# Reading an interface: a minibinder against a PadR-family regulator

The starting design is a helical minibinder of 93 residues, resting its third and fourth helices against a bacterial protein with a PadR transcription regulator N-terminal domain. All structures and binding effects described here are computed, not measured.

Target sequence: MPKILGEFEILILLAIVRLKGDAYGATIHREIAVRVGRSVAIGAIYTGLARLQRNGYVKSTIGDPTPQRGGRRKKFYQIRPAGAVALTRSIEAHRRMTEGIERDLESLIGTVGSRRSP

Starting binder: MKKEFAEEQKALLEKMKDKYPDEDKELREEAKKFFDRIEELLDAYANGKGSRREIFRQLKEFIDEIYENYPDDDEEFIAELAEFALNFDDDDE

Co-folded model of the target and the binder:
């Protein structure tokens, strides 16, 4: 049975696409934190990357050492075709589910805000 | 089954000891202490104490520790720890 992308896996894949070849653990973490506006645990990022790689959705390559690393190499991640397909399907599913309910959501938000939910 | 699982994970952990912390002696020493702790948790698990979820949490916390205390160091080791941690990402407790 095909694995369904979790919400966090979607965010990681989106970060990888946005970073365009500059995607490694630290930049992925920063991209998500900045875009979502919340801190995310580094361990969750790396275990999420490992899961995506195990499932064939990303691949990794070892970059050249940098002066800052003192000889340590970065592990760069790239989305694979299967990952891109899975990501696109998830995004499209969300789009289809929200199609035509924008006014309803706006009304519900106004009603909830006006009533000041307990 | 718990004993068999624990022995399988110990074997994987032993392979990681051979592979990664040679380039940074301080990280290697810290990793050895952590791996000894994980082996203790696996022994407890084999005897019906503790849980896979707790071991998963400990592994993620160690990754956080390495990232904070050894910035830009040994991305391969962190990635290997994360792959190992997935073996404990299970609700079967």
């Amino acid at each position: 049975m095909p694995k369904i992308l979790g919400e966090f896996e979607i965010l990681i894949l989106l970060a990888i696409v946005r970073l365009k070849g500059d995607a490694y653990g630290a930049t992925i973490h920063r991209e998500i934190a900045v875009r979502v506006g919340r801190s995310v645990a580094i361990g969750a990022i790396y275990t999420g990357l490992a899961r995506l790689q195990r499932n064939g959705y990303v691949k990794s390559t070892i970059g050249d050492p940098t002066p800052q690393r003192g000889g340590r190499r970065k592990k760069f991640y790239q989305i694979r075709p299967a990952g891109a397909v899975a990501l696109t399907r998830s995004i499209e599913a969300h789009r289809r589910m929200t199609e035509g309910i924008e006014r309803d959501l706006e009304s519900l938000i106004g009603t909830v805000g006006s009533r000041r939910s307990p | 089954m718990k004993k068999e699982f624990a022995e399988e994970q110990k074997a994987l952990l032993e392979k990681m000891k051979d592979k990664y912390p040679d380039e940074d002696k301080e990280l290697r020493e810290e990793a050895k202490k952590f791996f000894d702790r994980i082996e203790e948790l696996l022994d407890a698990y084999a005897n019906g104490k503790g849980s896979r979820r707790e071991i998963f949490r400990q592994l993620k916390e160690f990754i956080d520790e390495i990232y904070e205390n050894y910035p830009d160091d040994d991305e391969e080791f962190i990635a290997e720890l994360a792959e190992f941690a997935l073996n404990f990402d299970d609700d079967d407790e």

The binder lies along the target helix bearing Gly43, Tyr46, Thr47, Ala50, Arg51 and Arg54, while the loop between its two contact helices reaches target Arg72. Each candidate is built from and compared with the reference, the best design so far.

## 1. Position 67

Q: Binder Tyr67, in helix 3, rests against target Ala26 and Ile42. What follows from changing tyrosine 67 to phenylalanine?

A: Predicted binding is essentially unchanged, and the reference stays. Phenylalanine keeps both contacts, suggesting that the hydroxyl adds little.

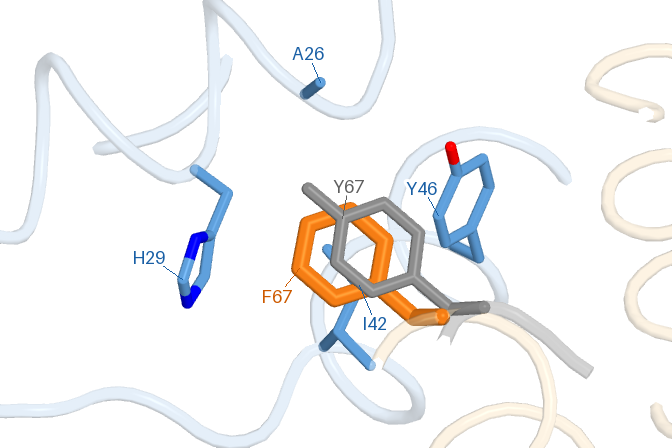
Tyrosine 67 to phenylalanine, with the old side chain gray, the new one orange, and target Ala26, His29, Ile42 and Tyr46 blue. The close-ups each come from a single predicted structure, whose polar contacts are dashed; the text counts only contacts that most of the models share.

## 2. Positions 71 and 86

Q: The backbone of binder loop residue Pro71 hydrogen-bonds to target Arg72, while Leu86 in helix 4 contacts target Thr47, Ala50, Arg51 and Arg54. What about proline 71 to glutamate with leucine 86 to lysine?

A: The pair is predicted to be severely damaging and is dropped. No reliable binding arrangement emerges. Burying a charge or loosening the loop could be responsible.

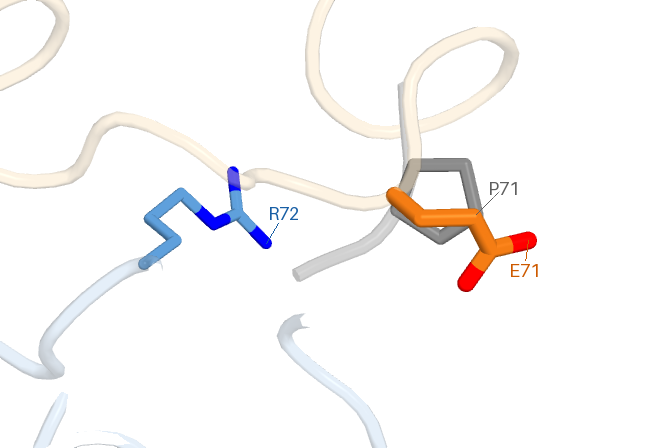
Proline 71 to glutamate near target Arg72, with the candidate overlaid on the reference pose.

## 3. Positions 75 and 86

Q: In binder helix 4, Glu75 hydrogen-bonds to target Tyr46, and Leu86 covers the patch around target Ala50. How does glutamate 75 to aspartate fare with leucine 86 to isoleucine?

A: Predicted binding is improved, and this becomes the reference. Ile86 covers the same patch, while Asp75 only grazes target Arg73. Binder Asp24, Asp72 and Asn87 gain polar contacts with target Arg72, Lys74 and Arg54, respectively. The interface may settle more favorably, though neither edit can be credited alone.

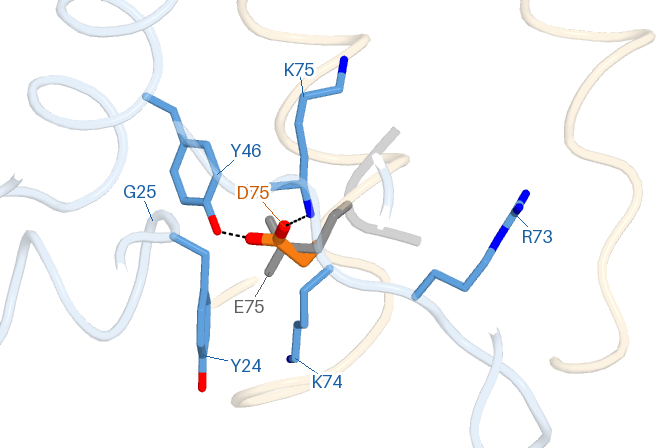
Glutamate 75 to aspartate near target Tyr46, Arg73, Lys74 and Lys75.

## 4. Position 27

Q: Binder Leu27, in helix 2, has no consistent target contact. What does leucine 27 to aspartate do?

A: The edit is predicted to be tolerated but is not kept. Asp27 forms a salt bridge with target Arg72 as binder Asp24 and Asp73 lose theirs, so the arginine probably just trades partners.

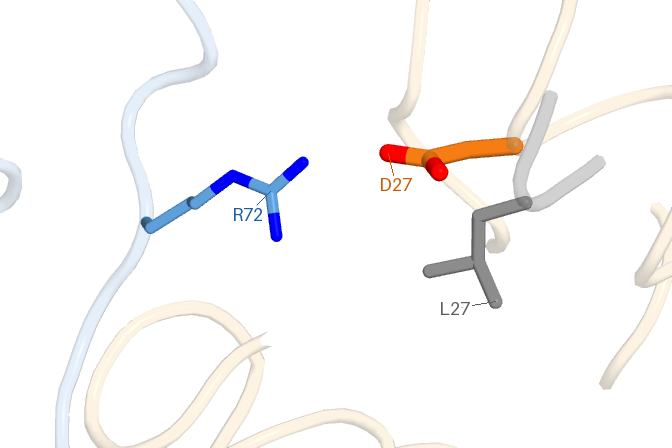
Leucine 27 to aspartate beside target Arg72.

## 5. Position 76

Q: Binder Glu76, in helix 4, touches Ile62 on a target strand. What comes of changing glutamate 76 to leucine?

A: This is predicted to strengthen binding and is carried forward. Leu76 contacts target Ile62, Arg73, Lys74 and Lys75. Arginine and lysine have long hydrocarbon stems, which may explain why a nonpolar residue suits this positively charged patch.

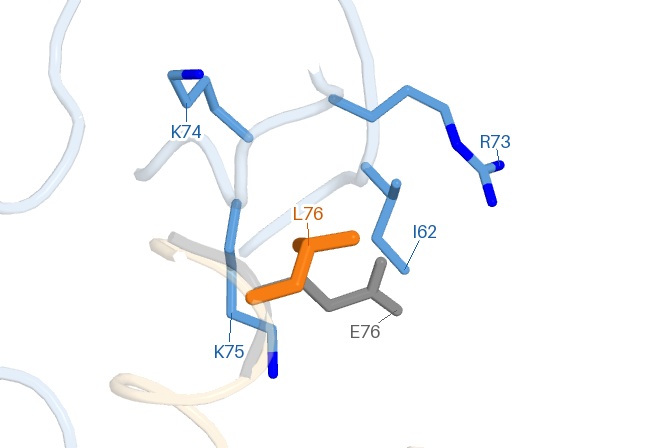
Glutamate 76 to leucine among target Ile62, Arg73, Lys74 and Lys75.

## 6. Position 83

Q: Binder Glu83, in helix 4, makes a salt bridge with target Lys75 and hydrogen-bonds through its backbone to target Arg54. Does glutamate 83 to aspartate matter?

A: Predicted binding is about the same, so the reference stands. The shorter acid pairs with target Arg54 instead, apparently an even exchange.

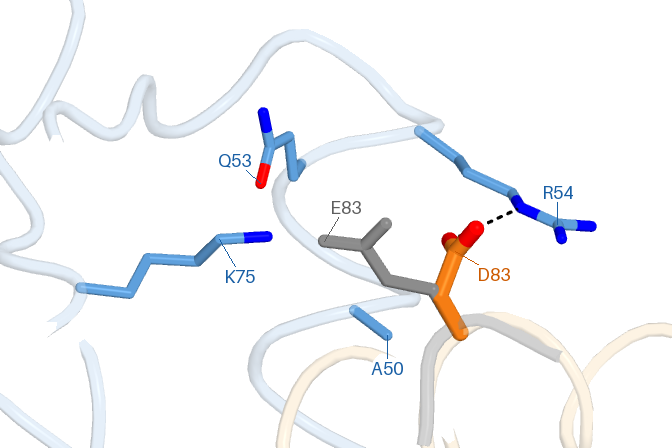
Glutamate 83 to aspartate near target Ala50, Gln53, Arg54 and Lys75.

## 7. Position 85

Q: Binder Ala85, in helix 4, only brushes target Thr47. What is the effect of alanine 85 to glycine?

A: It is predicted to destabilize the complex greatly and is discarded. Gly85 makes no lasting target contact, and the binder sits differently. Flexible glycine may unsettle the helix that presents much of the interface.

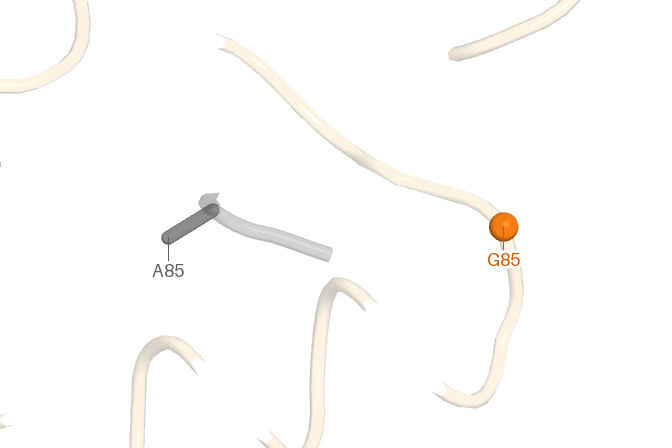
Alanine 85 to glycine, with the old binder overlaid on the new pose.

## 8. Positions 76 and 82

Q: Binder Leu76 occupies the patch beside target Ile62, and Ala82 in helix 4 lies against target Tyr46 and Thr47. What about leucine 76 to isoleucine with alanine 82 to tyrosine?

A: This candidate is inferior by the score and is set aside. Ile76 keeps the same partners, while Tyr82 meets target Gly43 and Tyr46. Binder helix 3 loses contacts with target Gly43 and Thr47, hinting that the ring crowds it, although the edits are not separated.

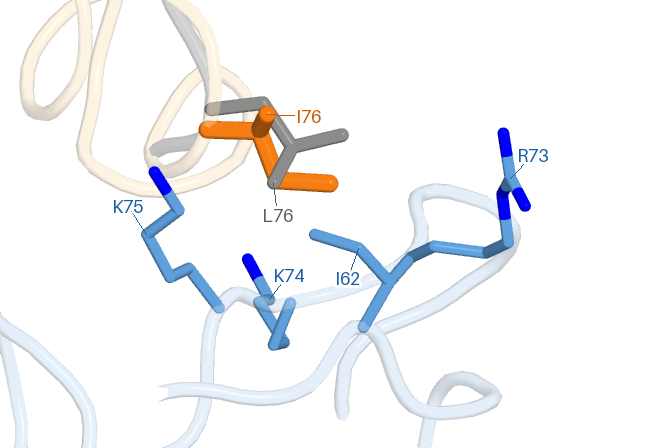
Leucine 76 to isoleucine beside target Ile62, Arg73, Lys74 and Lys75.

## 9. Positions 67, 76 and 87

Q: Binder Tyr67 now touches target Ala26, His29 and Ile42, Leu76 covers the target's Ile62 patch, and Asn87 in helix 4 hydrogen-bonds to target Arg54. How do tyrosine 67 to leucine, leucine 76 to alanine and asparagine 87 to glutamate combine?

A: Predicted binding is sharply reduced, and none is kept. Leu67 shifts to target Ile42 and Tyr46, and Ala76 retains only target Arg73. Lost packing plausibly outweighs the new salt bridge from Glu87 to target Arg54.

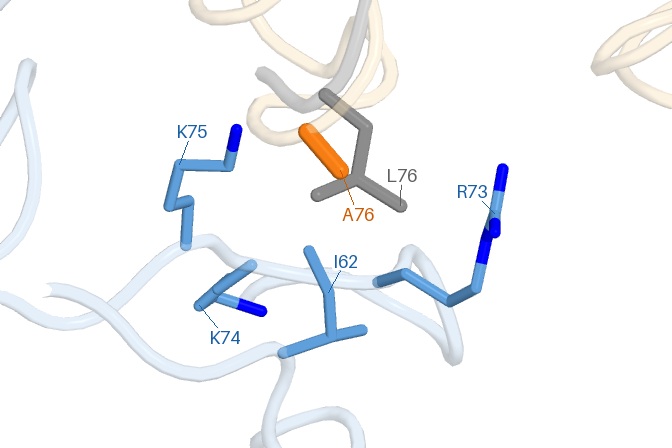
Leucine 76 to alanine with target Ile62, Arg73, Lys74 and Lys75.

## 10. Positions 24, 67 and 86

Q: Binder loop residue Asp24 skims target Arg72, Tyr67 sits by target Ala26 and Ile42, and Ile86 covers the target's Ala50 patch. What follows from aspartate 24 to glutamate, tyrosine 67 to leucine and isoleucine 86 to tryptophan?

A: Together they are predicted to weaken binding greatly, so the reference stays. Glu24 remains peripheral, and Leu67 again gives up target Ala26 and His29. Trp86 stays on its patch and hydrogen-bonds to the backbone of target Thr47. Losing one ring or accommodating the other could be costly.

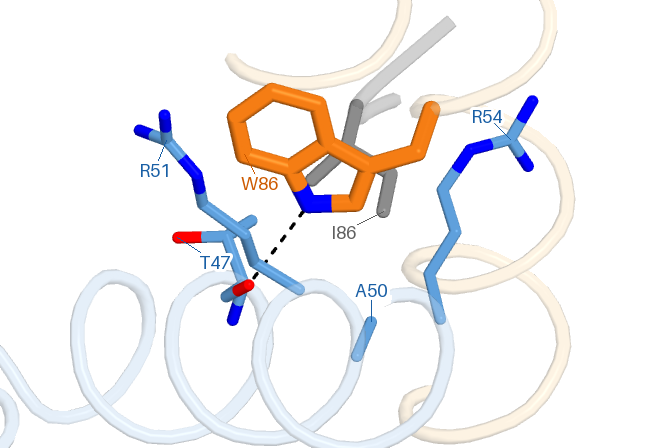
Isoleucine 86 to tryptophan against target Thr47, Ala50, Arg51 and Arg54.

## 11. Positions 23, 56 and 86

Q: Binder loop residue Glu23 contacts target Arg72, Phe56 in helix 3 lightly meets target Thr47 and Arg51, and Ile86 spans target Thr47 to Arg54. What about glutamate 23 to tryptophan, phenylalanine 56 to tryptophan and isoleucine 86 to tyrosine?

A: The candidate is far inferior by the score and is dropped. Neither tryptophan holds a target contact, and Tyr86 loses target Thr47. The added bulk seems to fit poorly, but no single edit can be blamed.

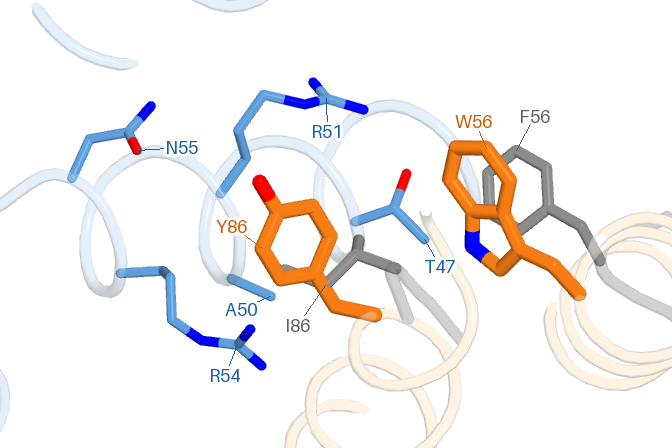
Isoleucine 86 to tyrosine and phenylalanine 56 to tryptophan, with target Thr47, Ala50, Arg51 and Arg54.

## 12. Positions 60, 64 and 78

Q: In binder helix 3, Lys60 touches target Thr47 and Asp64 hydrogen-bonds to the backbone of target Gly43. In helix 4, Ile78 leans on target Tyr46. How do lysine 60 to glutamine, aspartate 64 to asparagine and isoleucine 78 to methionine fare?

A: They are predicted to stabilize the complex, and all enter the reference. Gln60 contacts target Gly43 and hydrogen-bonds to target Thr47. Asn64 and Met78 preserve their predecessors' contacts, and binder Ile63 gains target Tyr46. A closer fit along the target helix may explain the joint gain.

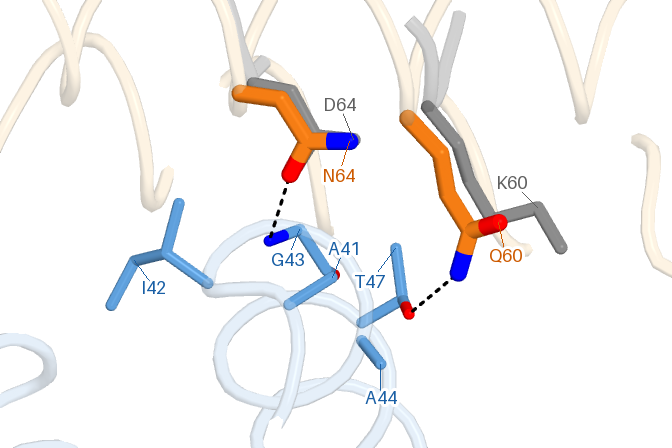
Aspartate 64 to asparagine and lysine 60 to glutamine near target Ile42, Gly43 and Thr47.

## 13. Positions 73, 79 and 83

Q: Binder loop residue Asp73 grazes target Arg72 and Lys74, Ala79 in helix 4 sits against target Tyr46 and Lys75, and Glu83 pairs with that lysine. What results from aspartate 73 to asparagine, alanine 79 to lysine and glutamate 83 to tyrosine?

A: Predicted binding is reduced, and the edits are discarded. Hydrogen bonds appear, including one from Lys79 to target Tyr77, but the salt bridge disappears and binder Leu76 loses much of its packing. Making the binder more positive may also suit this basic surface poorly.

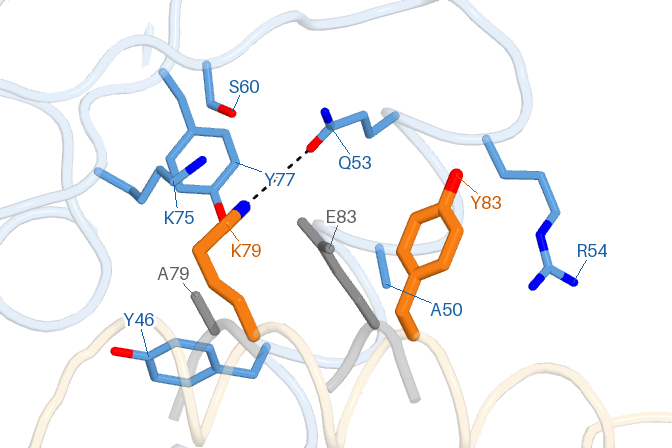
Alanine 79 to lysine and glutamate 83 to tyrosine near target Tyr46, Ala50, Arg54, Lys75 and Tyr77.

## 14. Position 78

Q: Binder Met78 lies against target Tyr46. What does methionine 78 to aspartate do?

A: It is predicted to weaken binding, so methionine stays. Aspartate still touches the tyrosine, but a short, charged group is probably a poorer partner for the ring than methionine or isoleucine.

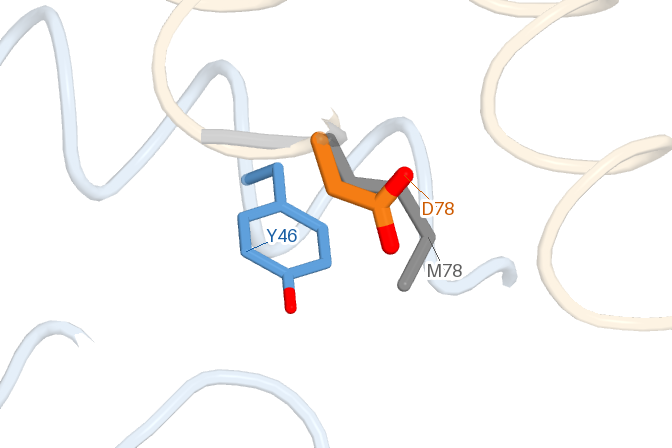
Methionine 78 to aspartate beside target Tyr46.

## 15. Positions 56 and 89

Q: Binder Phe56 contacts target Thr47, and loop residue Asp89 forms a salt bridge with target Arg51. What about phenylalanine 56 to tyrosine with aspartate 89 to glutamate?

A: Both together are predicted to be tolerated, without replacing the reference. Tyr56 hydrogen-bonds to target Thr47 and Arg51, and Glu89 keeps the bridge. The new bonds may merely replace bonds to water.

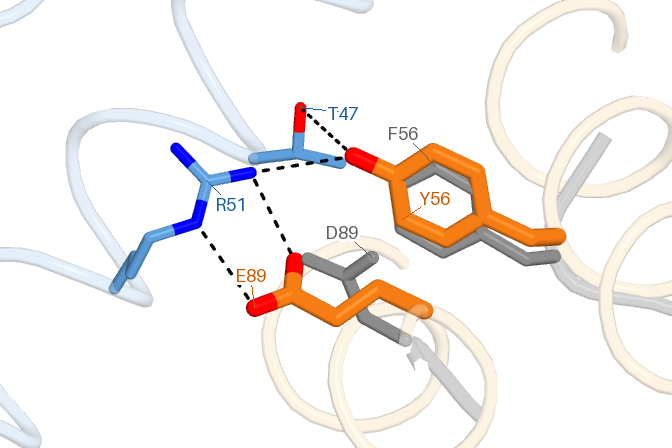
Phenylalanine 56 to tyrosine and aspartate 89 to glutamate near target Thr47 and Arg51.

## 16. Positions 75 and 82

Q: Binder Asp75 now hydrogen-bonds to target Tyr46 and the backbone of target Lys75, while Ala82 faces target Tyr46 and Thr47. How does aspartate 75 to tyrosine fare with alanine 82 to leucine?

A: The pair is predicted to be highly damaging and is not kept. The binder can no longer be placed reliably, so lost hydrogen bonds and crowding are only possible explanations.

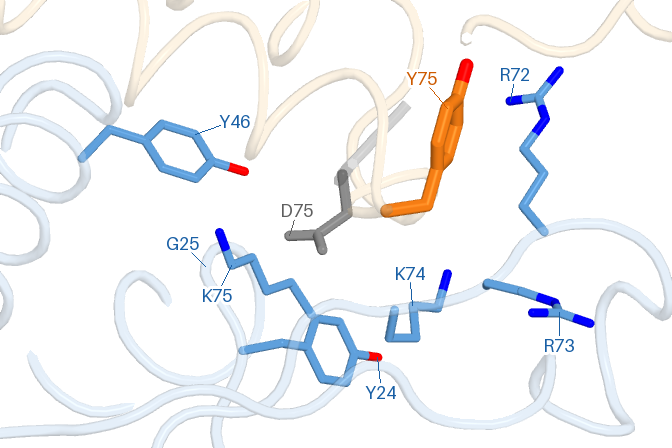
Aspartate 75 to tyrosine near target Tyr46, Lys74 and Lys75, with the candidate overlaid on the reference pose.

## 17. Position 76

Q: Binder Leu76 nestles among target Ile62, Arg73, Lys74 and Lys75. What follows from leucine 76 to methionine?

A: Predicted binding is practically unchanged, and leucine remains. Methionine reaches the same residues, presumably offering a comparable nonpolar surface.

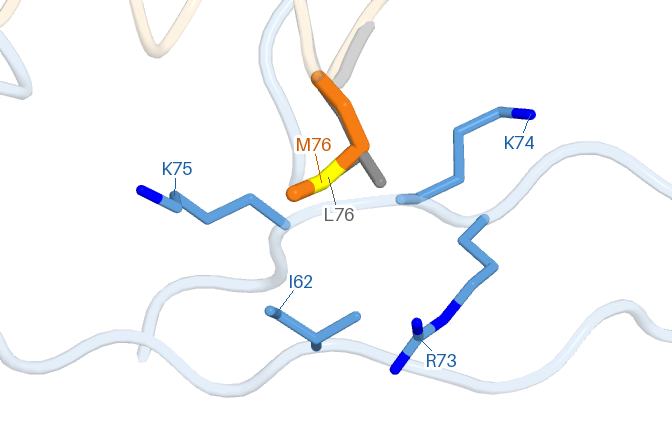
Leucine 76 to methionine among target Ile62, Arg73, Lys74 and Lys75.

## 18. Positions 60 and 67

Q: Binder Gln60 meets target Gly43 and Thr47, and Tyr67 meets target Ala26 and Ile42. What about glutamine 60 to glutamate with tyrosine 67 to phenylalanine?

A: The candidate is about level by the score, and the reference holds. Glu60 preserves the hydrogen bond to target Thr47, suggesting that either an acid or an amide can serve. Phe67 keeps only target Ile42.

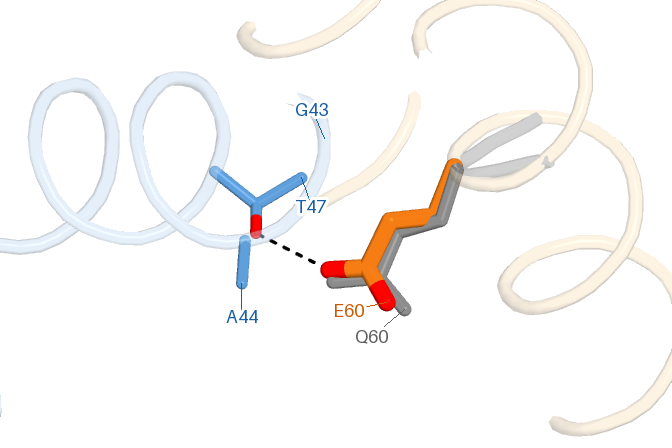
Glutamine 60 to glutamate near target Gly43, Ala44 and Thr47.

## The resulting design

Candidate 12 is the overall best, with predicted binding greatly improved over the start and a confidently modelled interface. Its edited residues are Gln60, Asn64, Asp75, Leu76, Met78 and Ile86.

Final binder: MKKEFAEEQKALLEKMKDKYPDEDKELREEAKKFFDRIEELLDAYANGKGSRREIFRQLQEFINEIYENYPDDDDLFMAELAEFAINFDDDDE

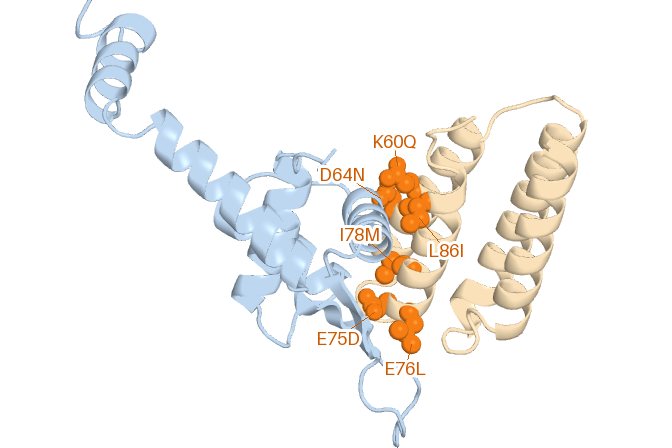
The final complex, with the target pale blue, the binder pale orange and side chains that differ from the start as orange spheres.

## What this target wants

The predictions favor nonpolar packing from binder helices 3 and 4. The clearest evidence supports leucine or methionine at binder position 76, beside target Ile62, and a nonpolar residue at 78, against target Tyr46. The favored designs also keep an aromatic ring at 67, a branched aliphatic residue at 86, and alanines at 79 and 82, though that evidence comes mostly from combined edits.

Around this core, the modelled interface uses polar side chains: glutamine or glutamate at binder position 60 for target Thr47, asparagine at 64 for the backbone of target Gly43, aspartate at 75 for target Tyr46, and acids at 83 and 89 for the target's basic residues. Extra polar contacts alone do not reliably improve predicted binding.

The predictions argue against glycine at binder position 85 and aspartate at 78. More tentatively, they disfavor bulky residues at 75, 79 or 82, leucine at 67, and lysine or an aromatic ring at 86.